Client: The site on this target, a resolvase/invertase-type recombinase catalytic domain-containing protein from Pseudomonadota, mixes hydrophobic side chains with charges and loop backbone. How does a 72-residue minibinder cover the greasy parts while satisfying the polar ones?

Target: MIEEAPNVVTEDGLRSLLADGYLLEVVCKEAGEKRHNSWYGTWVARAVAEDGRADKMLVTSRSYLKVREFKTIVGLVSFLAEMGCTTASIPLEEGGRERHTAPGRVAQPRTGPVLVKDD

Starting binder: QLAANYAAFNAHLAIYSTIDQREQGLPADEGTEPYAGMSRRELRRAIRRALRRARGSRNAREFYRWLMRLLR

A model of the two together, with the target as the first chain:
């Protein structure tokens, strides 16, 4: 297997980045619509550094790499919960972005004492 | 434009996967078949075309640089 691409992450990699203090950003790729009793659309996920200047795109790697897409609110919220989020903020308009913390994300020790933040 | 940016980025990911499949001797699949018969030169050209459609995307630009180094 060749070297892993530098700005993508699989689900396991996402868990590691969230534990390191990255935020899980949900992006609305295509505006949703109500069908039956549910809201459908297209969402993607990113791991974003606290300063917002570094990011990695969540991809699937079953047989080939592609950006992982979430098509239902149920699937998206289930994923957020699995990643350790305790709340879910879902952008409903194309281009909307909402960032999430994973409160159970105690990372490897940093290079110094953990800074206290007001998040 | 956002959908176009992600489509272009997916093209880069598919090309990366094509290279990886070749390195491992694996057959192409649905996502990589469009690129399976391409030479290295053709793959670089496809990467450049895709980047032009996603020029506002940091992820695509970073991936482009890395992928071009891989293809030399």
């Amino acid at each position: 297997m060749i070297e892993e691409a530098p700005n993508v992450v699989t689900e396991d990699g996402l868990r590691s980045l969230l534990a390191d203090g990255y935020l899980l950003e949900v992006v609305c790729k295509e505006a949703g619509e109500k069908r039956h009793n549910s809201w459908y659309g297209t969402w993607v996920a990113r791991a974003v550094a606290e300063d917002g200047r570094a990011d990695k795109m969540l991809v699937t790697s079953r047989s080939y790499l592609k950006v992982r897409e979430f098509k239902t609110i149920v699937g998206l919220v289930s994923f957020l919960a699995e990643m350790g989020c305790t709340t879910a903020s879902i952008p409903l308009e194309e281009g909307g972005r909402e960032r999430h913390t994973a409160p159970g994300r105690v990372a490897q020790p940093r290079t110094g004492p953990v800074l206290v933040k007001d998040d | 434009q956002l959908a176009a940016n992600y489509a272009a980025f997916n093209a880069h990911l598919a090309i990366y996967s094509t290279i990886d499949q070749r390195e491992q001797g694996l057959p192409a699949d649905e996502g990589t078949e469009p690129y399976a018969g391409m030479s290295r030169r053709e793959l670089r050209r496809a990467i450049r075309r895709a980047l032009r459609r996603a020029r506002g995307s940091r992820n695509a630009r970073e991936f482009y640089r890395w992928l071009m180094r891989l293809l030399r």

Consultant: All structures and outcomes here are computed predictions, not measurements. The binder's first helix lies against target I2, the strand residues V44 and M57, and the loop from S63 to V67. Its fourth helix follows the target's N-terminal stretch, I2 to V8.

Client: Is binding better after mutating the binder from A to V at position 3, F to Y at position 9 and N to S at position 59?

Consultant: No, it is predicted to be worse. Binder F9 sits against target V8, M57 and V67, a hydrophobic patch that may dislike an added hydroxyl. But binder A3 grazes target K29, binder N59 bonds through its backbone to target N7, and the variant has no reliable pose, so blame is uncertain.

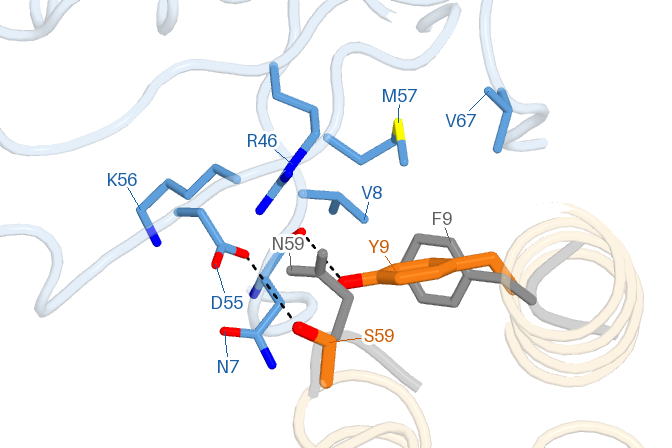
F to Y at position 9 and N to S at position 59 near target N7, V8, M57 and V67, with old side chains gray, new ones orange and target residues blue. Here and below, any dashes link polar atoms that lie close in one sampled model; a bond that most other predictions lack is treated as absent in the text.

Client: How would you classify the effect of E to D at position 62 with F to K at position 63?

Consultant: Predicted binding is greatly decreased. Binder E62 touches target N7, while binder F63 covers target A5 and V8. The variant cannot be placed with confidence, plausibly because a charge replaces a ring on nonpolar surface.

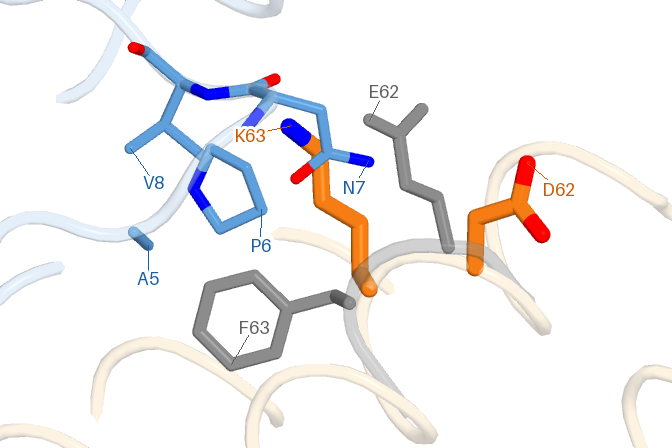
E to D at position 62 and F to K at position 63, overlaid on the parent pose beside target A5 to V8.

Client: How does F to K at position 9 with L to V at position 13 fare against the parent sequence?

Consultant: Far worse in the prediction, with no dependable pose. Lysine would bring charge to target V8, M57 and V67, and valine may fall short of target L65 and K66, which leucine reaches. Either could hurt.

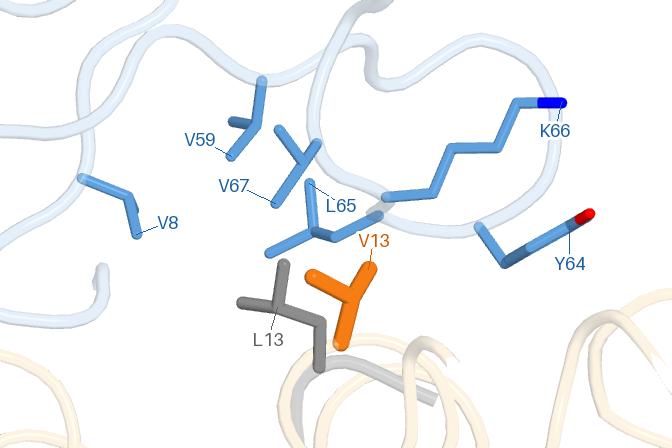
L to V at position 13, overlaid on the parent pose near target L65, K66 and V67.

Client: What is the expected outcome of A to L at position 60?

Consultant: Probably diminished binding. Binder A60, in the fourth helix, has no steady target contact, and the variant's placement is uncertain, so contacts don't explain this.

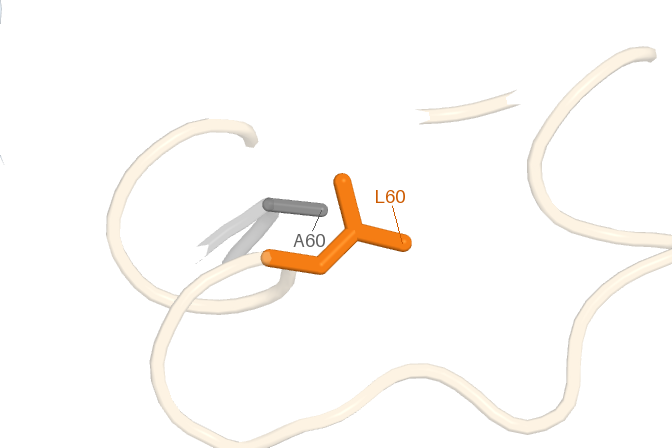
A to L at position 60, with no target residue close enough to draw.

Client: Would Q to L at position 21 with W to F at position 66 bind less well?

Consultant: No, it is predicted to bind better, and becomes the parent sequence. Binder position 21 gives up a hydrogen bond to target S63's backbone, while binder D29 gains packing against that serine. Binder F66 covers target E3 through P6 as tryptophan does, so the smaller ring seems sufficient. Neither mutation can take sole credit.

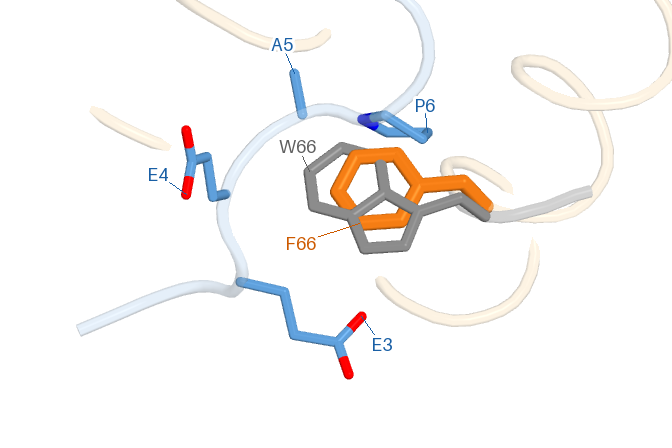
W to F at position 66 beside target E3, E4, A5 and P6.

Client: Does L to R at position 26 favour binding or disfavour it?

Consultant: It favours predicted binding and is kept. Neither side chain in this binder loop steadily touches the target, leaving the gain unexplained by contacts.

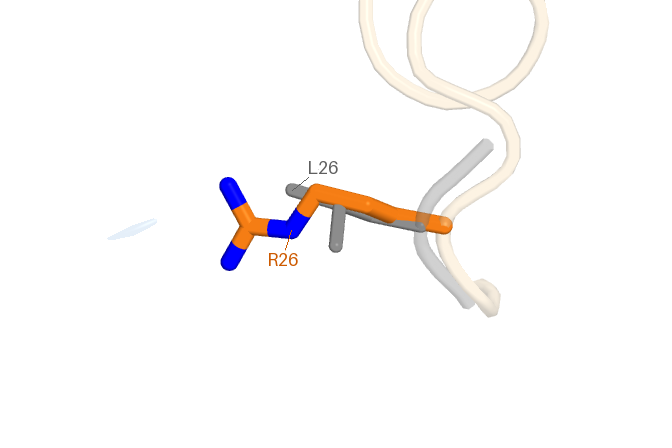
L to R at position 26, with no target residue within drawing range.

Client: Is binding better after L to T at position 2 and A to R at position 14?

Consultant: No, it is modelled as far worse. Binder L2 brushes the target around V27 to K29 and E94, whereas threonine makes no lasting contact. Binder position 14 grazes target L65 either way, and binder I19 loses target I2. These modest changes don't clearly explain so large a drop.

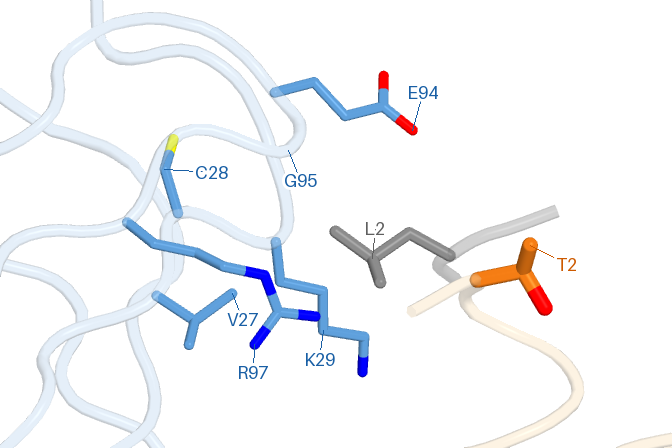
L to T at position 2 near target V27, C28, K29 and E94.

Client: Classify the effect of Y to F at position 16 with E to K at position 23.

Consultant: Sharply decreased predicted binding. Binder Y16 hydrogen-bonds to target E3's backbone; phenylalanine lacks the hydroxyl and loses that bond. Binder position 23 shifts from target I2 to M1, and binder I19 and D20 also lose that isoleucine. The hydroxyl may help hold the target's N-terminal stretch, though its effect isn't isolated.

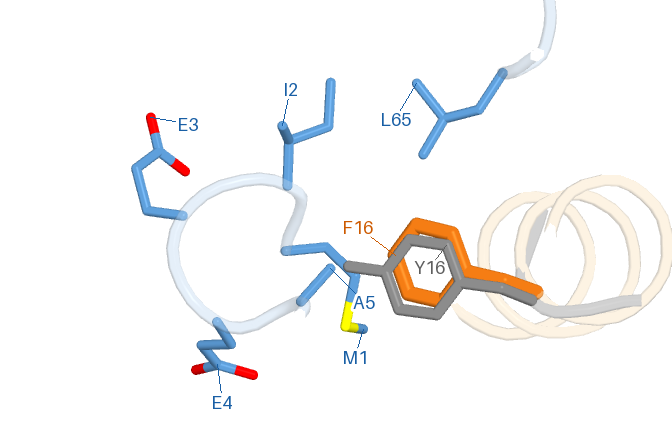
Y to F at position 16 near target I2, E3, A5 and L65.

Client: How does S to L at position 17 with N to F at position 59 fare?

Consultant: Far worse, by prediction. Binder S17 touches target Y64 and hydrogen-bonds to the backbone of target L65; leucine merely rests against L65. Binder D29 also loses its bond to target S63. Binder F59 adds packing on target N7, D55 and M57, but the new contacts apparently cannot offset the losses.

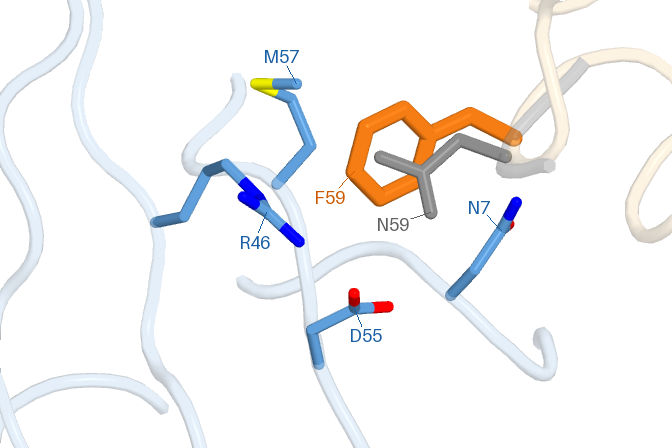
N to F at position 59 near target N7, D55 and M57.

Client: What do you expect from L to I at position 13, E to L at position 23 and E to D at position 62?

Consultant: Probably much diminished binding, with no trustworthy pose predicted. In the parent sequence, these positions respectively meet target L65 and K66, meet I2, and skim P6 and N7. Isoleucine, like valine, branches near the backbone and may fit position 13 poorly, but neither appears alone.

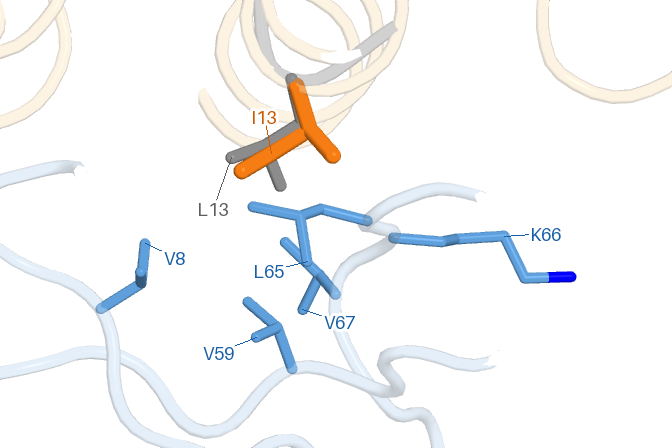
L to I at position 13, overlaid on the parent pose near target V59, L65 and K66.

Client: Would Q to N at position 1, D to A at position 20 and E to R at position 33 bind less well?

Consultant: No, binding is computed to improve, and all three carry forward. Binder position 20 still touches target I2, and binder L70 gains contact there. Alanine may suit that hydrophobic neighbour better than a carboxylate does. Binder N1 loses a faint contact with target E94 and position 33 has no steady partner, yet either could contribute.

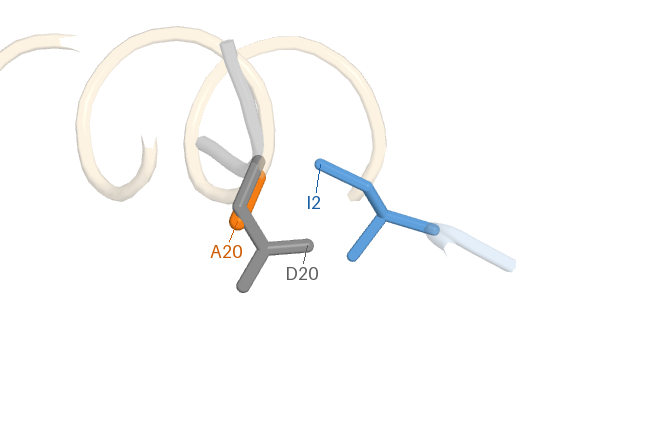
D to A at position 20 beside target I2.

Client: Does N to R at position 59 favour binding or disfavour it?

Consultant: It disfavours it in the prediction. Binder N59 hydrogen-bonds to target D55 and, through its backbone, to target N7. Arginine trades these for a salt bridge to D55, which seemingly repays less than the compact asparagine's arrangement.

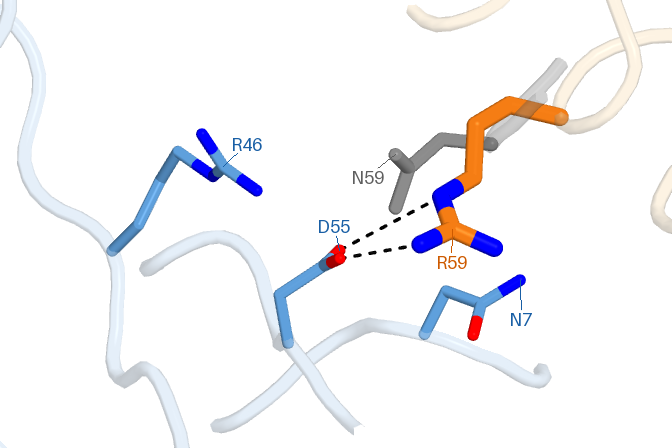
N to R at position 59 near target N7, R46 and D55.

Client: Is binding better after F to R at position 66?

Consultant: No, it is predicted to be far worse, with no settled pose. Target E3 and E4 might seem to invite a positive charge, but the binder's ring also covers target A5 and P6. That suggests nonpolar packing matters more here.

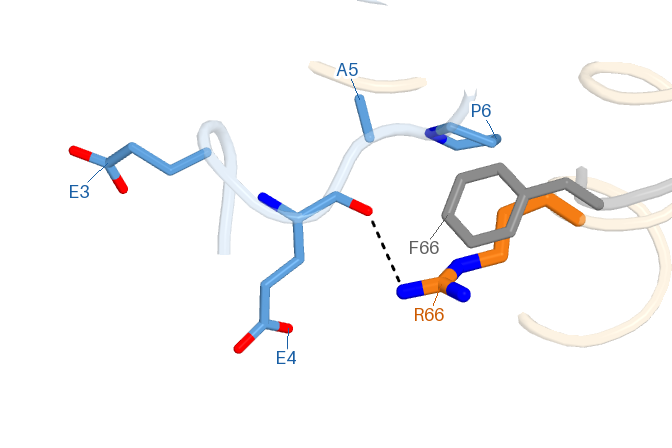
F to R at position 66 beside target E3 to P6.

Client: How would you classify A to S at position 20 with E to K at position 23?

Consultant: Modelled binding is greatly decreased. Binder S20 keeps alanine's contact with target I2, and binder K23 leans on that residue where glutamate only grazes it. Binder T32 loses target Y64. Added polarity or positive charge near the target's N-terminus may be costly, but the contacts don't settle it.

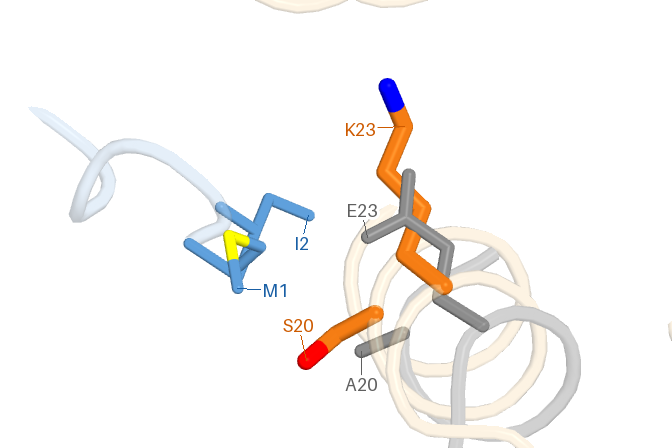
A to S at position 20 and E to K at position 23 near target M1 and I2.

Client: How does E to L at position 62 with F to N at position 66 fare?

Consultant: It is expected to fare far worse. The parent residues cover target N7 and E3 to P6, respectively, while the variant has no convincing placement. A small amide probably replaces the ring poorly, though leucine may share the blame.

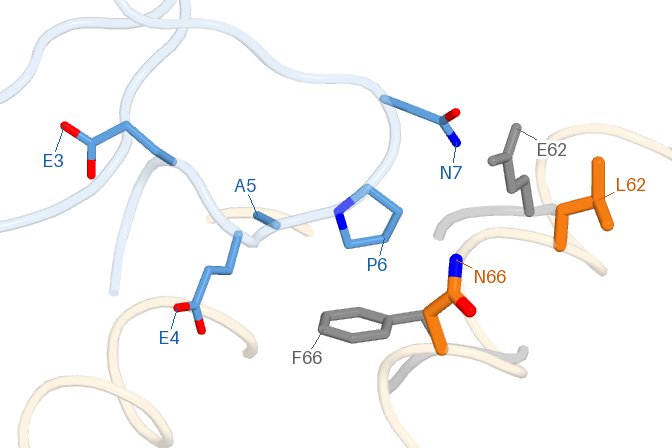
E to L at position 62 and F to N at position 66 beside target E3 to N7.

Client: What is the expected outcome of R to I at position 58 with F to H at position 66?

Consultant: Probably much weaker binding, and the modelled pose is unreliable. Binder R58 only skims target G52, so suspicion falls on histidine, which is aromatic but perhaps too polar for target A5 and P6.

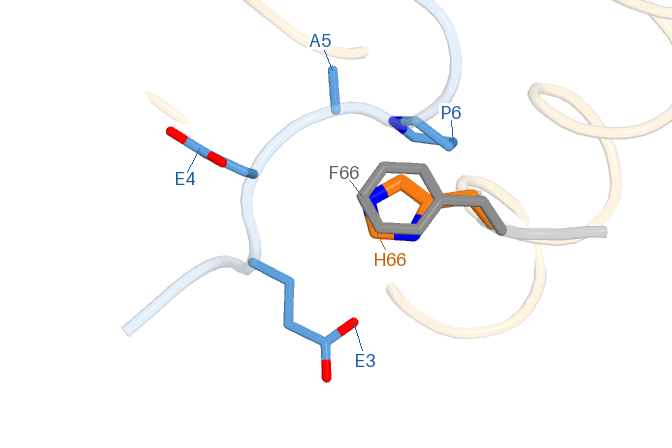
F to H at position 66 beside target E3 to P6.

Client: Would I to V at position 15 with D to E at position 29 bind less well?

Consultant: No, it is predicted to bind better, and both mutations stay. Binder position 15 has no steady contact either way. In the binder's loop, E29 keeps aspartate's hydrogen bond to target S63 and its packing on S63 and Y64. Longer reach might help, but the contacts show no clear cause.

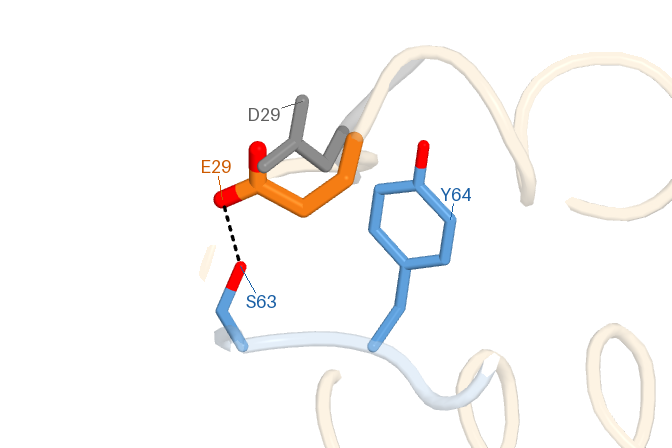
D to E at position 29 beside target S63 and Y64.

Client: Which design is best overall?

Consultant: That variant, predicted to bind far better than the start, with a confidently modelled interface: NLAANYAAFNAHLAVYSTIALREQGRPAEEGTRPYAGMSRRELRRAIRRALRRARGSRNAREFYRFLMRLLR

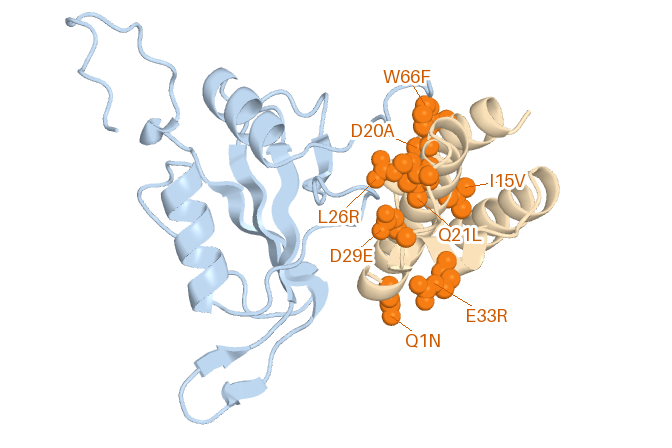
The final complex, with the target pale blue, the binder pale orange and side chains that differ from the start as orange spheres.

Client: What does this target want from a binder?

Consultant: The predictions favour hydrophobic packing supported by hydrogen bonds to target backbone. In the binder's first helix, aromatic Y6 and F9 cover the patch around target M57, L13 meets target L65 and K66, and nonpolar I19 and A20 meet target I2. Binder N10, Y16 and S17 offer polar groups to the backbone, while acidic E29 engages target S63. In the fourth helix, they favour compact, polar N59 by target N7 and D55, and hydrophobic rings at 63 and 66 over target A5 and P6. Binder R58 and R69 add salt bridges to target D55 and E3.

Single mutations argue against arginine at binder positions 59 or 66 and leucine at 60. Less certainly, combined mutations warn against lysine at 9, 23 or 63, polar replacements at 2 or 66, beta-branching at 13, and removing the hydroxyls at 16 and 17.